# Mutating an antibody Fv against a bacterial ABM domain-containing protein

Target sequence: MPEYFRFVRITFDPSKYDAMMAHADSQVERIKGVPGVRAVRTVRVAENQTITIGRYDSKEAWEASAEQIASIWSGFAEFMTEEAYTRDGDMVWSYDRE

Starting Fv: VH: QVQLVQSGAEVKKPGSSVKVSCKASGGLLIFSPTSWVRQAPGQGLEWMGWIFPRSGETNYAQKFQGRVIITADESSNTAYMELNSLKSEDTAVYYCAKHAFLGNKDDDGYLAYVLLIWGQGTMVTVSS VL: DIVLTQTPLSLPVSLGDQASISCRSSQSLLDSDGNNSLHWYLQKPGQSPKLLIYKASYRYSGVPDRFSGSGSGTDFTLKISRVEAEDLGVYFCSQEEFLKSITFGAGTKLELK

Folding the sequences together gives this model.
Amino acid sequence: MPEYFRFVRITFDPSKYDAMMAHADSQVERIKGVPGVRAVRTVRVAENQTITIGRYDSKEAWEASAEQIASIWSGFAEFMTEEAYTRDGDMVWSYDRE
Amino acid sequence: QVQLVQSGAEVKKPGSSVKVSCKASGGLLIFSPTSWVRQAPGQGLEWMGWIFPRSGETNYAQKFQGRVIITADESSNTAYMELNSLKSEDTAVYYCAKHAFLGNKDDDGYLAYVLLIWGQGTMVTVSS
Amino acid sequence: DIVLTQTPLSLPVSLGDQASISCRSSQSLLDSDGNNSLHWYLQKPGQSPKLLIYKASYRYSGVPDRFSGSGSGTDFTLKISRVEAEDLGVYFCSQEEFLKSITFGAGTKLELK
Repeated sequence: MPEYFRFVRITFDPSKYDAMMAHADSQVERIKGVPGVRAVRTVRVAENQTITIGRYDSKEAWEASAEQIASIWSGFAEFMTEEAYTRDGDMVWSYDRE
Repeated sequence: QVQLVQSGAEVKKPGSSVKVSCKASGGLLIFSPTSWVRQAPGQGLEWMGWIFPRSGETNYAQKFQGRVIITADESSNTAYMELNSLKSEDTAVYYCAKHAFLGNKDDDGYLAYVLLIWGQGTMVTVSS
Repeated sequence: DIVLTQTPLSLPVSLGDQASISCRSSQSLLDSDGNNSLHWYLQKPGQSPKLLIYKASYRYSGVPDRFSGSGSGTDFTLKISRVEAEDLGVYFCSQEEFLKSITFGAGTKLELK
């Protein structure tokens, strides 16, 4: 079964960036408690935007985790200036050096 | 599973104030914003305002601006709504409710943000 | 300010009837991403409101498929294909733009004839 990826774009108040990242650090233990999640990475793609990339064992693993993940995201609302935008799908091609 | 438990019913005289509490359990108050909504007997729902518990930032409905104070105490995991200069038309059930993003896998690729978890309500009666 | 107008305000039914409730917004609730910030709640007698439909047409987890929501922009409809006793109560439409003010319709009481 292919690995599954979920992308969440956050648009946020740049003056709250440090507080938002501190909040993200405080959520690591909740993330560790989500079965089937393999990696979570956040990339700052604009002054006011990040994309968070979640990698899951499978689509089914993502689906089983969706409520726990949404609960974690709920705490980010105070930093955001609009609703989050998401996309997800199967990994259909990959290359890793090593 | 967050649960919200509110303080008990109150009877108040016109001109006084009331402060209703809303204690969260099964999760931290700071995990999402909190709104206050009231319902007069036989009437509809009326949003009063919300708070971000960590920063203390609030947004009040225009009707209540100047009379409502919404606060949160992270150490006690409790939010509060205080309504001042009470009048008989303030007789209502007062609800706290928490916003949440839904983890719905069938939506259009958006994290829906809604009032999801409601307290049991607190009846406040204002009578002379 | 956004005003939500619900019709009817009272809807007497027999069990098994189809029911239809309208919510009209004074302003478009369709955002630039194609979302309608319109939600439906049910308040059963003596209970707190509970989420039923979000973003006009999506059923919340555990909501029976006899409930359906439709509409976009300013005109929205909630339908119940076959009313059951547990469906009785007051239905509210709500506008909940992210981090902005929240507005409720006046409610529609679904009750037995």

The site spanned helices and strands of the target. In the starting model, H:F101 and L:F98 covered a patch around W73, A77 and M80, while the backbone of H:G109 paired with strand residue T86. H: and L: mark the binder's heavy and light chains, target residues have no prefix, and numbering is sequential along each chain. All structures and changes in binding were computed, not measured.

Each variant was made from the best design so far, called the template.

## 1. H:L102R and H:G109L

As a variant of the starting Fv, this was predicted to be a much weaker binder. No reliable pose emerged, so new contacts could not be assigned. In CDR-H3, H:L102 had only grazed A70, whereas H:G109 had hydrogen-bonded to T86 through its backbone. A leucine may crowd that close approach, although the arginine could also have been responsible. The template was unchanged.

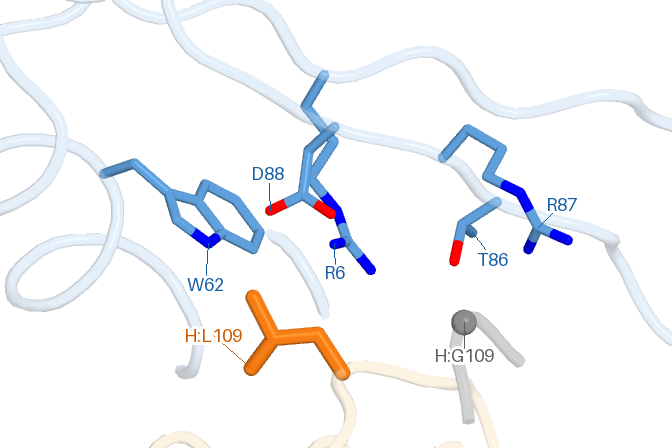
H:G109L laid onto the earlier pose near R6, W62 and T86, with the old residue gray, the new side chain orange and target residues blue. Here and below, any dashes link polar atoms that lie close in one sampled model; the text counts only contacts that most of the models share.

## 2. H:G103D and L:L99K

The predicted consequence was strengthened binding. H:G103 had only skimmed the helix around A66 and A70, but aspartate formed a salt bridge with R6 and packed against W62. In CDR-L3, L:L99 had rested on A77, while lysine packed against E78 and hydrogen-bonded to the backbone of A77, E78 and M80. Carbonyls at a helix end suit a positive group, which may have offset the nearness of K16. Either mutation could have driven the gain, and this variant became the template.

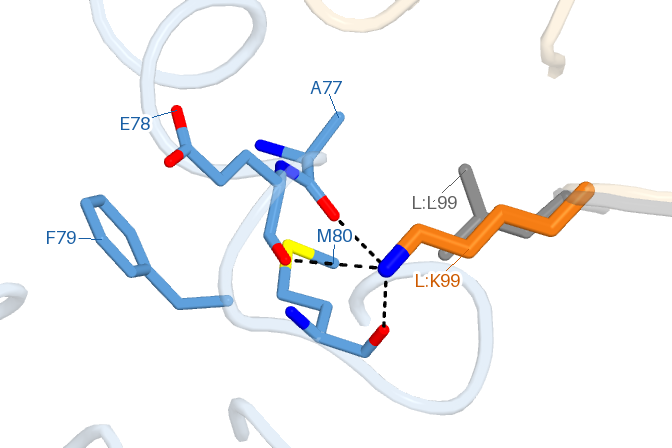
L:L99K beside A77, E78, F79 and M80.

## 3. H:F31L and H:D108T

This variant gave predicted affinity parity. In CDR-H1, leucine kept the backbone hydrogen bond to G75 but lost the ring's packing on H23, Q27 and R30. In CDR-H3, threonine gave up a salt bridge with R87 and also removed a negative charge near D88, effects that may have cancelled. Neither mutation was kept.

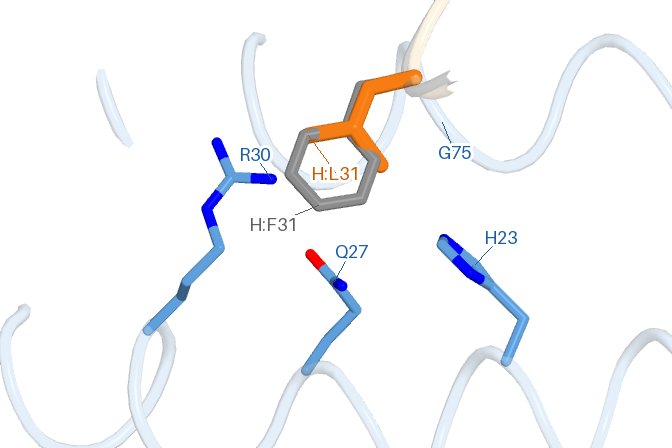
H:F31L with H23, Q27, R30 and G75.

## 4. H:F31S and H:F101L

Modelled affinity relative to the template fell sharply. H:F101 had spread across W73, S74, A77, M80 and E83, whereas leucine reached only W73 and S74, keeping the backbone bond to S74. H:S31 retained just its bond to G75. Since similar losses at H:31 had been tolerated in variant 3, poorer coverage at H:101 seemed the likelier cause. The template stood.

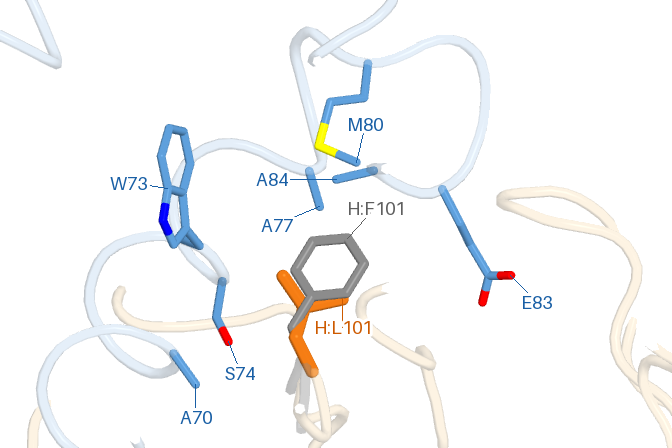
H:F101L against W73, S74, A77, M80 and E83.

## 5. H:L111S and H:Y113I

This variant was predicted to bind less tightly than the template. Serine preserved the backbone pairing of H:111 with A84 but lost leucine's packing against A84 and T86. H:113, also in CDR-H3, made only glancing contact as either residue. The lost nonpolar cover over the strand was a plausible cause, though not separately tested. Both mutations were dropped.

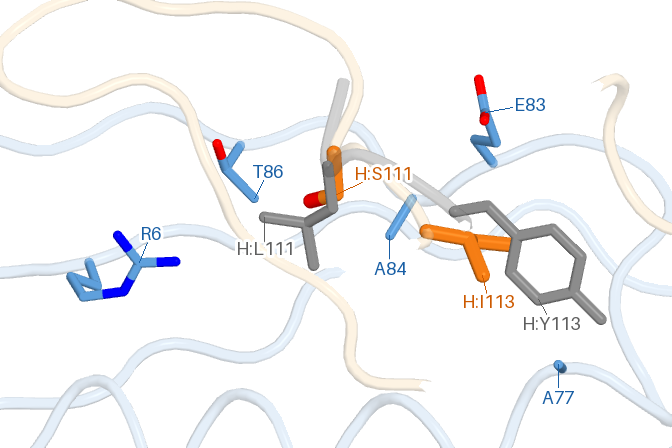
H:L111S and H:Y113I near A77, E83, A84 and T86.

## 6. H:Y110D and L:Y60F

The pair made a weaker binder in the prediction. H:Y110 had hydrogen-bonded to E82 and packed on E83 and Y85. Aspartate kept only the E83 contact, placing one carboxylate beside another. L:60, in CDR-L2, went from brushing E67 to no lasting contact. Repulsion and lost ring packing at H:110 offered the simpler explanation, and the template was retained.

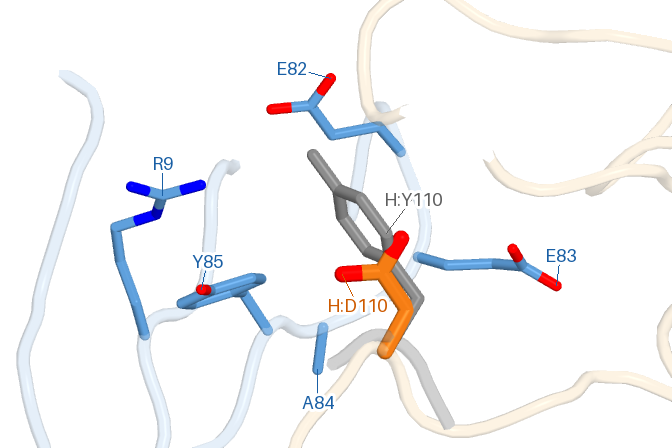
H:Y110D near E82, E83 and Y85.

## 7. H:D108S and L:D33N

The computed consequence was stronger binding. Serine surrendered the R87 salt bridge but ended the like-charge approach to D88. In CDR-L1, L:33 shifted from light contact with Y85 to light contact with E82, and elsewhere H:Y113 regained packing on A77. Neither new side chain made a firm contact, so the benefit may have come from shedding negative charge near an acidic surface. Both mutations entered the template.

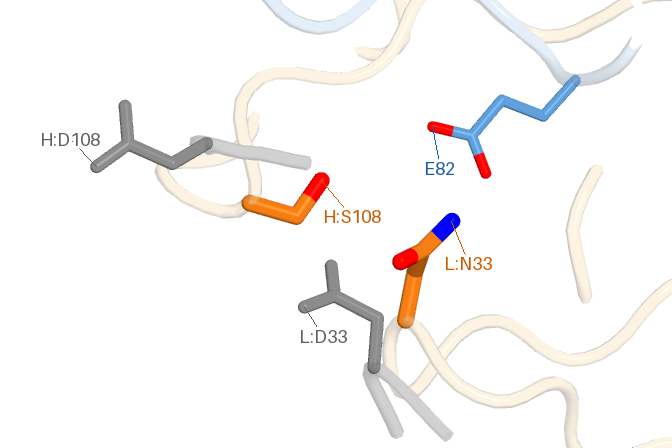
H:D108S and L:D33N with E82, the old binder laid onto the new pose.

## 8. H:F31R and H:L111H

The outcome was a predicted affinity loss. H:R31 lost the packing on H23 and brought a positive charge up against R30. H:H111 packed on W73, A84 and T86 but lacked leucine's backbone pairing with A84. Either the repulsion or the missing bond could have mattered. Neither mutation was carried forward.

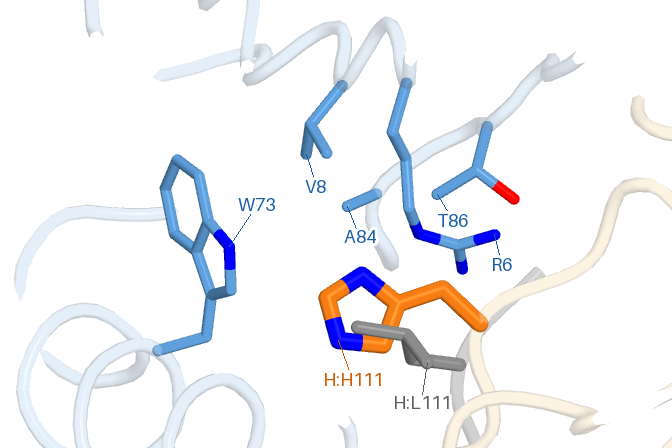
H:L111H among R6, W73, A84 and T86.

## 9. H:R54N and H:L111H

Predicted affinity stayed level with the template. In CDR-H2, asparagine kept arginine's hydrogen bond to H23, added bonds to E78 and traded packing on H23 for F79. This time H:H111 retained the A84 backbone pairing and hydrogen-bonded to R6. Histidine thus appeared tolerable here, unless the asparagine masked a cost. The template was unchanged.

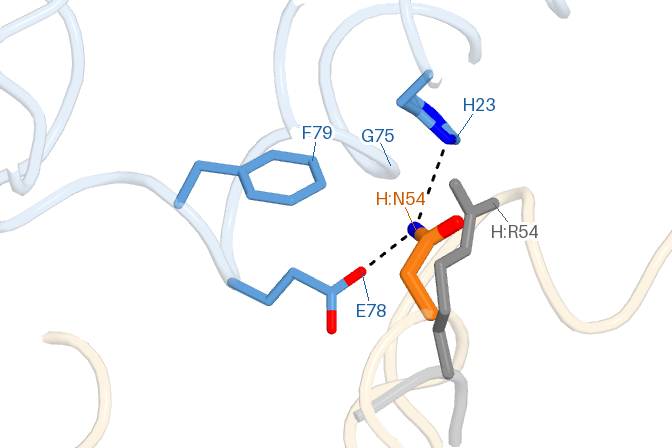
H:R54N beside H23, E78 and F79.

## 10. H:F31L and H:L116D

This variant was expected to bind about as tightly as the template. H:L31 again kept the G75 backbone bond, and packed on G75 in place of H23 and R30. H:116, in CDR-H3, had no persistent target contact before or after. The result suggested that an aromatic ring was dispensable at H:31. The pair was not adopted.

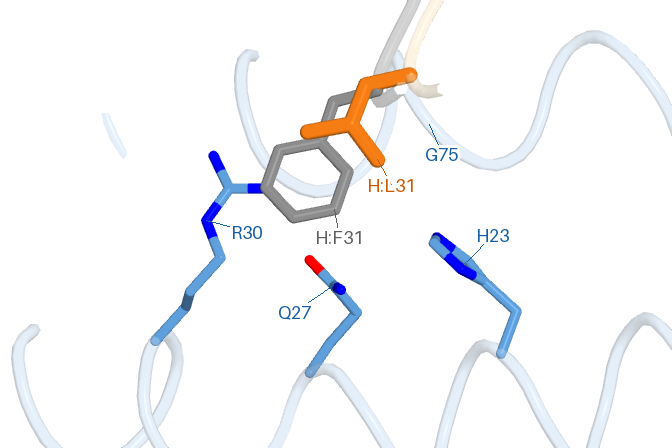
H:F31L with H23, Q27, R30 and G75.

## 11. H:L111V and L:F98V

Against the template, this was modelled as a weaker binder. H:V111 touched T86 but lost both packing and backbone pairing with A84. L:V98 kept most of phenylalanine's contacts and gained a backbone bond to E83, but no longer reached T81. Short, branched valines may have filled these sites less well, and new hydrogen bonds elsewhere did not compensate. Both were discarded.

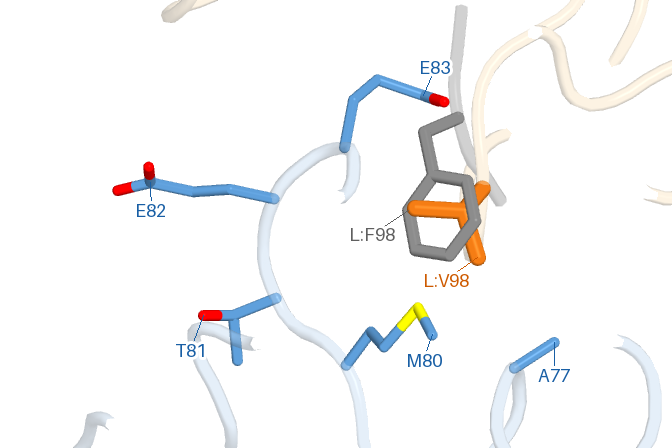
L:F98V over A77, M80, T81, E82 and E83.

## 12. H:R54K and H:L111R

The predicted consequence was greatly weakened binding. H:K54 kept the hydrogen bond to H23 but lost packing on H23 and E78, and the salt bridge from H:E57 to K16 disappeared. H:R111 preserved leucine's contacts and reached W73, yet put a positive charge next to R6, the partner of H:D103. That repulsion probably contributed, though its share was unresolved. The template stood.

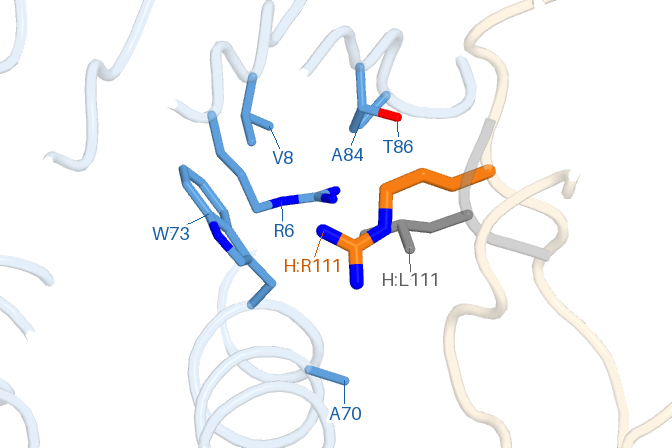
H:L111R near R6, W73, A84 and T86.

## 13. H:L28D and H:S108T

This variant gave a predicted affinity gain. In CDR-H1, H:L28 had made no sustained contact, whereas aspartate formed a salt bridge with R30. H:T108 touched Y85 and R87 as lightly as serine had, so the new charge pair was the more likely source. The gain came even though H:F31 lost its R30 and G75 contacts and H:E57 its bridge to K16. This variant became the template.

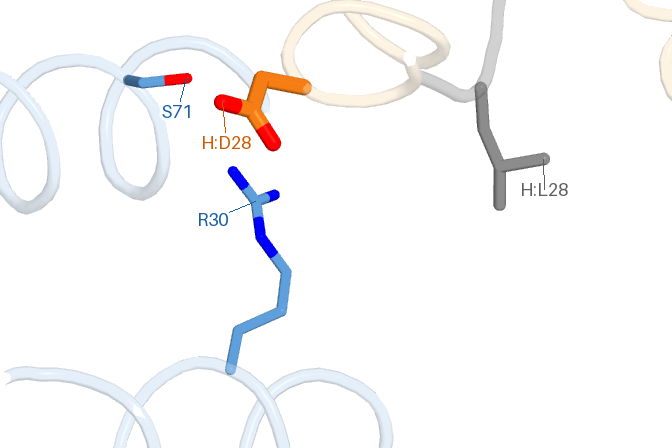
H:L28D with R30 and S71, the old binder laid onto the new pose.

## 14. H:A100G and H:K105P

Computed affinity held level. H:100 only grazed S74 as either alanine or glycine, and proline at H:105 removed a marginal contact with E63. Neither CDR-H3 side chain seemed to contribute much to the interface. The template was kept.

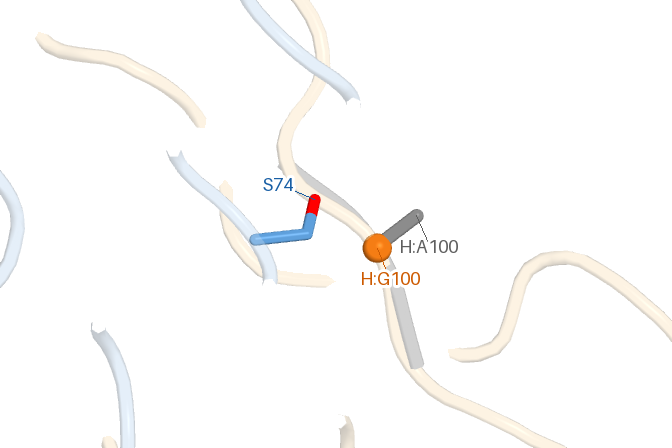
H:A100G beside S74.

## 15. H:F31G and H:K105P

This variant was predicted to bind about as tightly as the template. Glycine gave up the ring's packing on H23, leaving faint contacts around G75, while H:P105 just brushed W62. Elsewhere, the bridge from H:E57 to K16 returned. In this template, H:31 appeared to need no side chain at all. Neither mutation was retained.

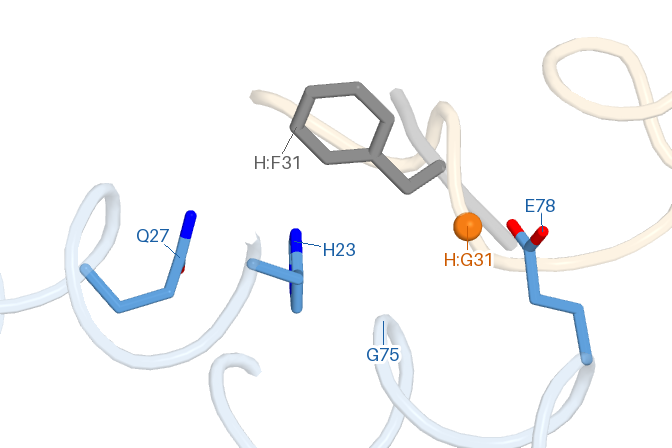
H:F31G near H23, Q27, G75 and E78.

## 16. H:D103N and H:Y113V

The prediction was a far weaker binder. Asparagine replaced the R6 salt bridge with neutral hydrogen bonds to R6 and the A66 backbone. H:V113 still packed on E83 and added a backbone bond to it. The bridge from H:D28 to R30 also vanished. The result suggested that R6 favored a charged partner, although a cost from losing the tyrosine could not be excluded. The template stood.

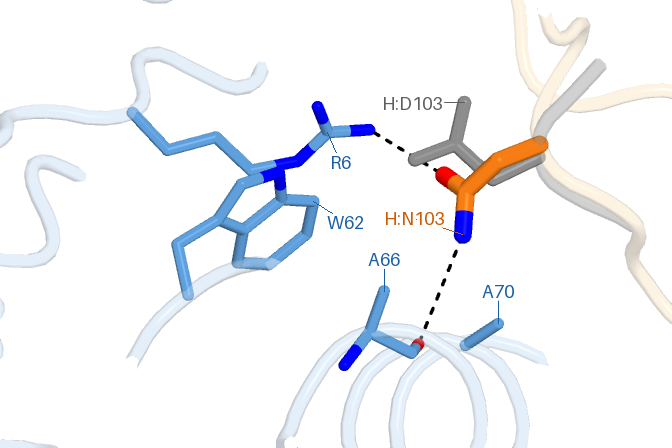
H:D103N with R6, W62, A66 and A70.

## 17. H:K105P and L:Y60F

The modelled consequence was preserved binding. Proline again removed the slight contact with E63, and L:60 had no stable contact as either residue. This tolerance of L:Y60F pointed further to H:Y110D as the cause of the loss in variant 6. The pair was not adopted.

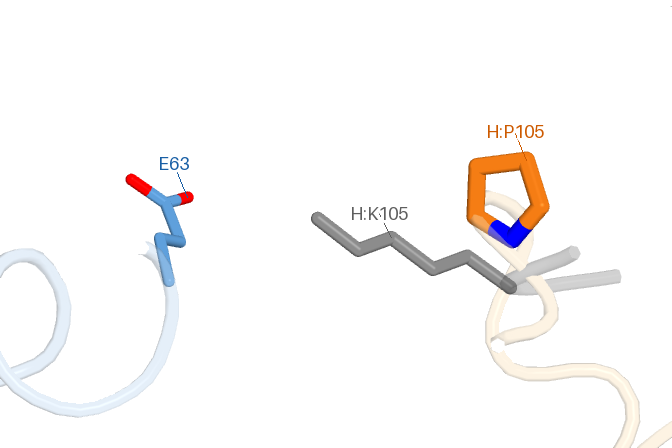
H:K105P near E63.

## The best design and what the target favors

Variant 13 was the best overall, with a confidently modelled interface and predicted binding far stronger than at the start. It carried H:L28D, H:G103D, H:D108T, L:D33N and L:L99K.

Final Fv: VH: QVQLVQSGAEVKKPGSSVKVSCKASGGDLIFSPTSWVRQAPGQGLEWMGWIFPRSGETNYAQKFQGRVIITADESSNTAYMELNSLKSEDTAVYYCAKHAFLDNKDDTGYLAYVLLIWGQGTMVTVSS VL: DIVLTQTPLSLPVSLGDQASISCRSSQSLLDSNGNNSLHWYLQKPGQSPKLLIYKASYRYSGVPDRFSGSGSGTDFTLKISRVEAEDLGVYFCSQEEFKKSITFGAGTKLELK

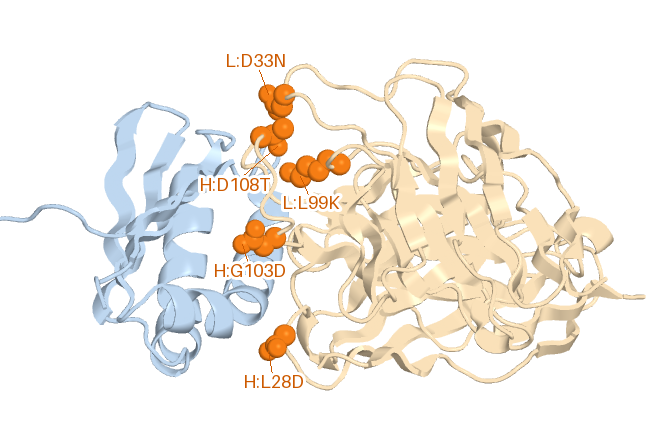
The final complex, with the target pale blue, the binder pale orange and side chains that differ from the start as orange spheres.

Because mutations came in pairs, these preferences are inferences. The predictions favored a core of large side chains: phenylalanine at H:101 over W73, A77 and M80, phenylalanine at L:98 along M80 to E83, and tyrosine at H:110 against E83 and Y85. They also favored backbone pairing with A84 and T86, with glycine at H:109 and leucine at H:111, where histidine was tolerated in one pairing.

Around that core, the models favored aspartates at H:103 and H:28 facing R6 and R30, lysine at L:99 by the backbone of A77 to M80, and neutral polar residues at H:108 and L:33. Arginine or asparagine at H:54 suited H23 and E78. H:31 accepted leucine or glycine, and the substitutions at H:100, H:105, H:116 and L:60 appeared to matter little.

The predictions argued against shrinking the core side chains, adding bulk at H:109, neutralizing H:103, and placing positive charge beside R6 or R30 or further negative charge beside E83.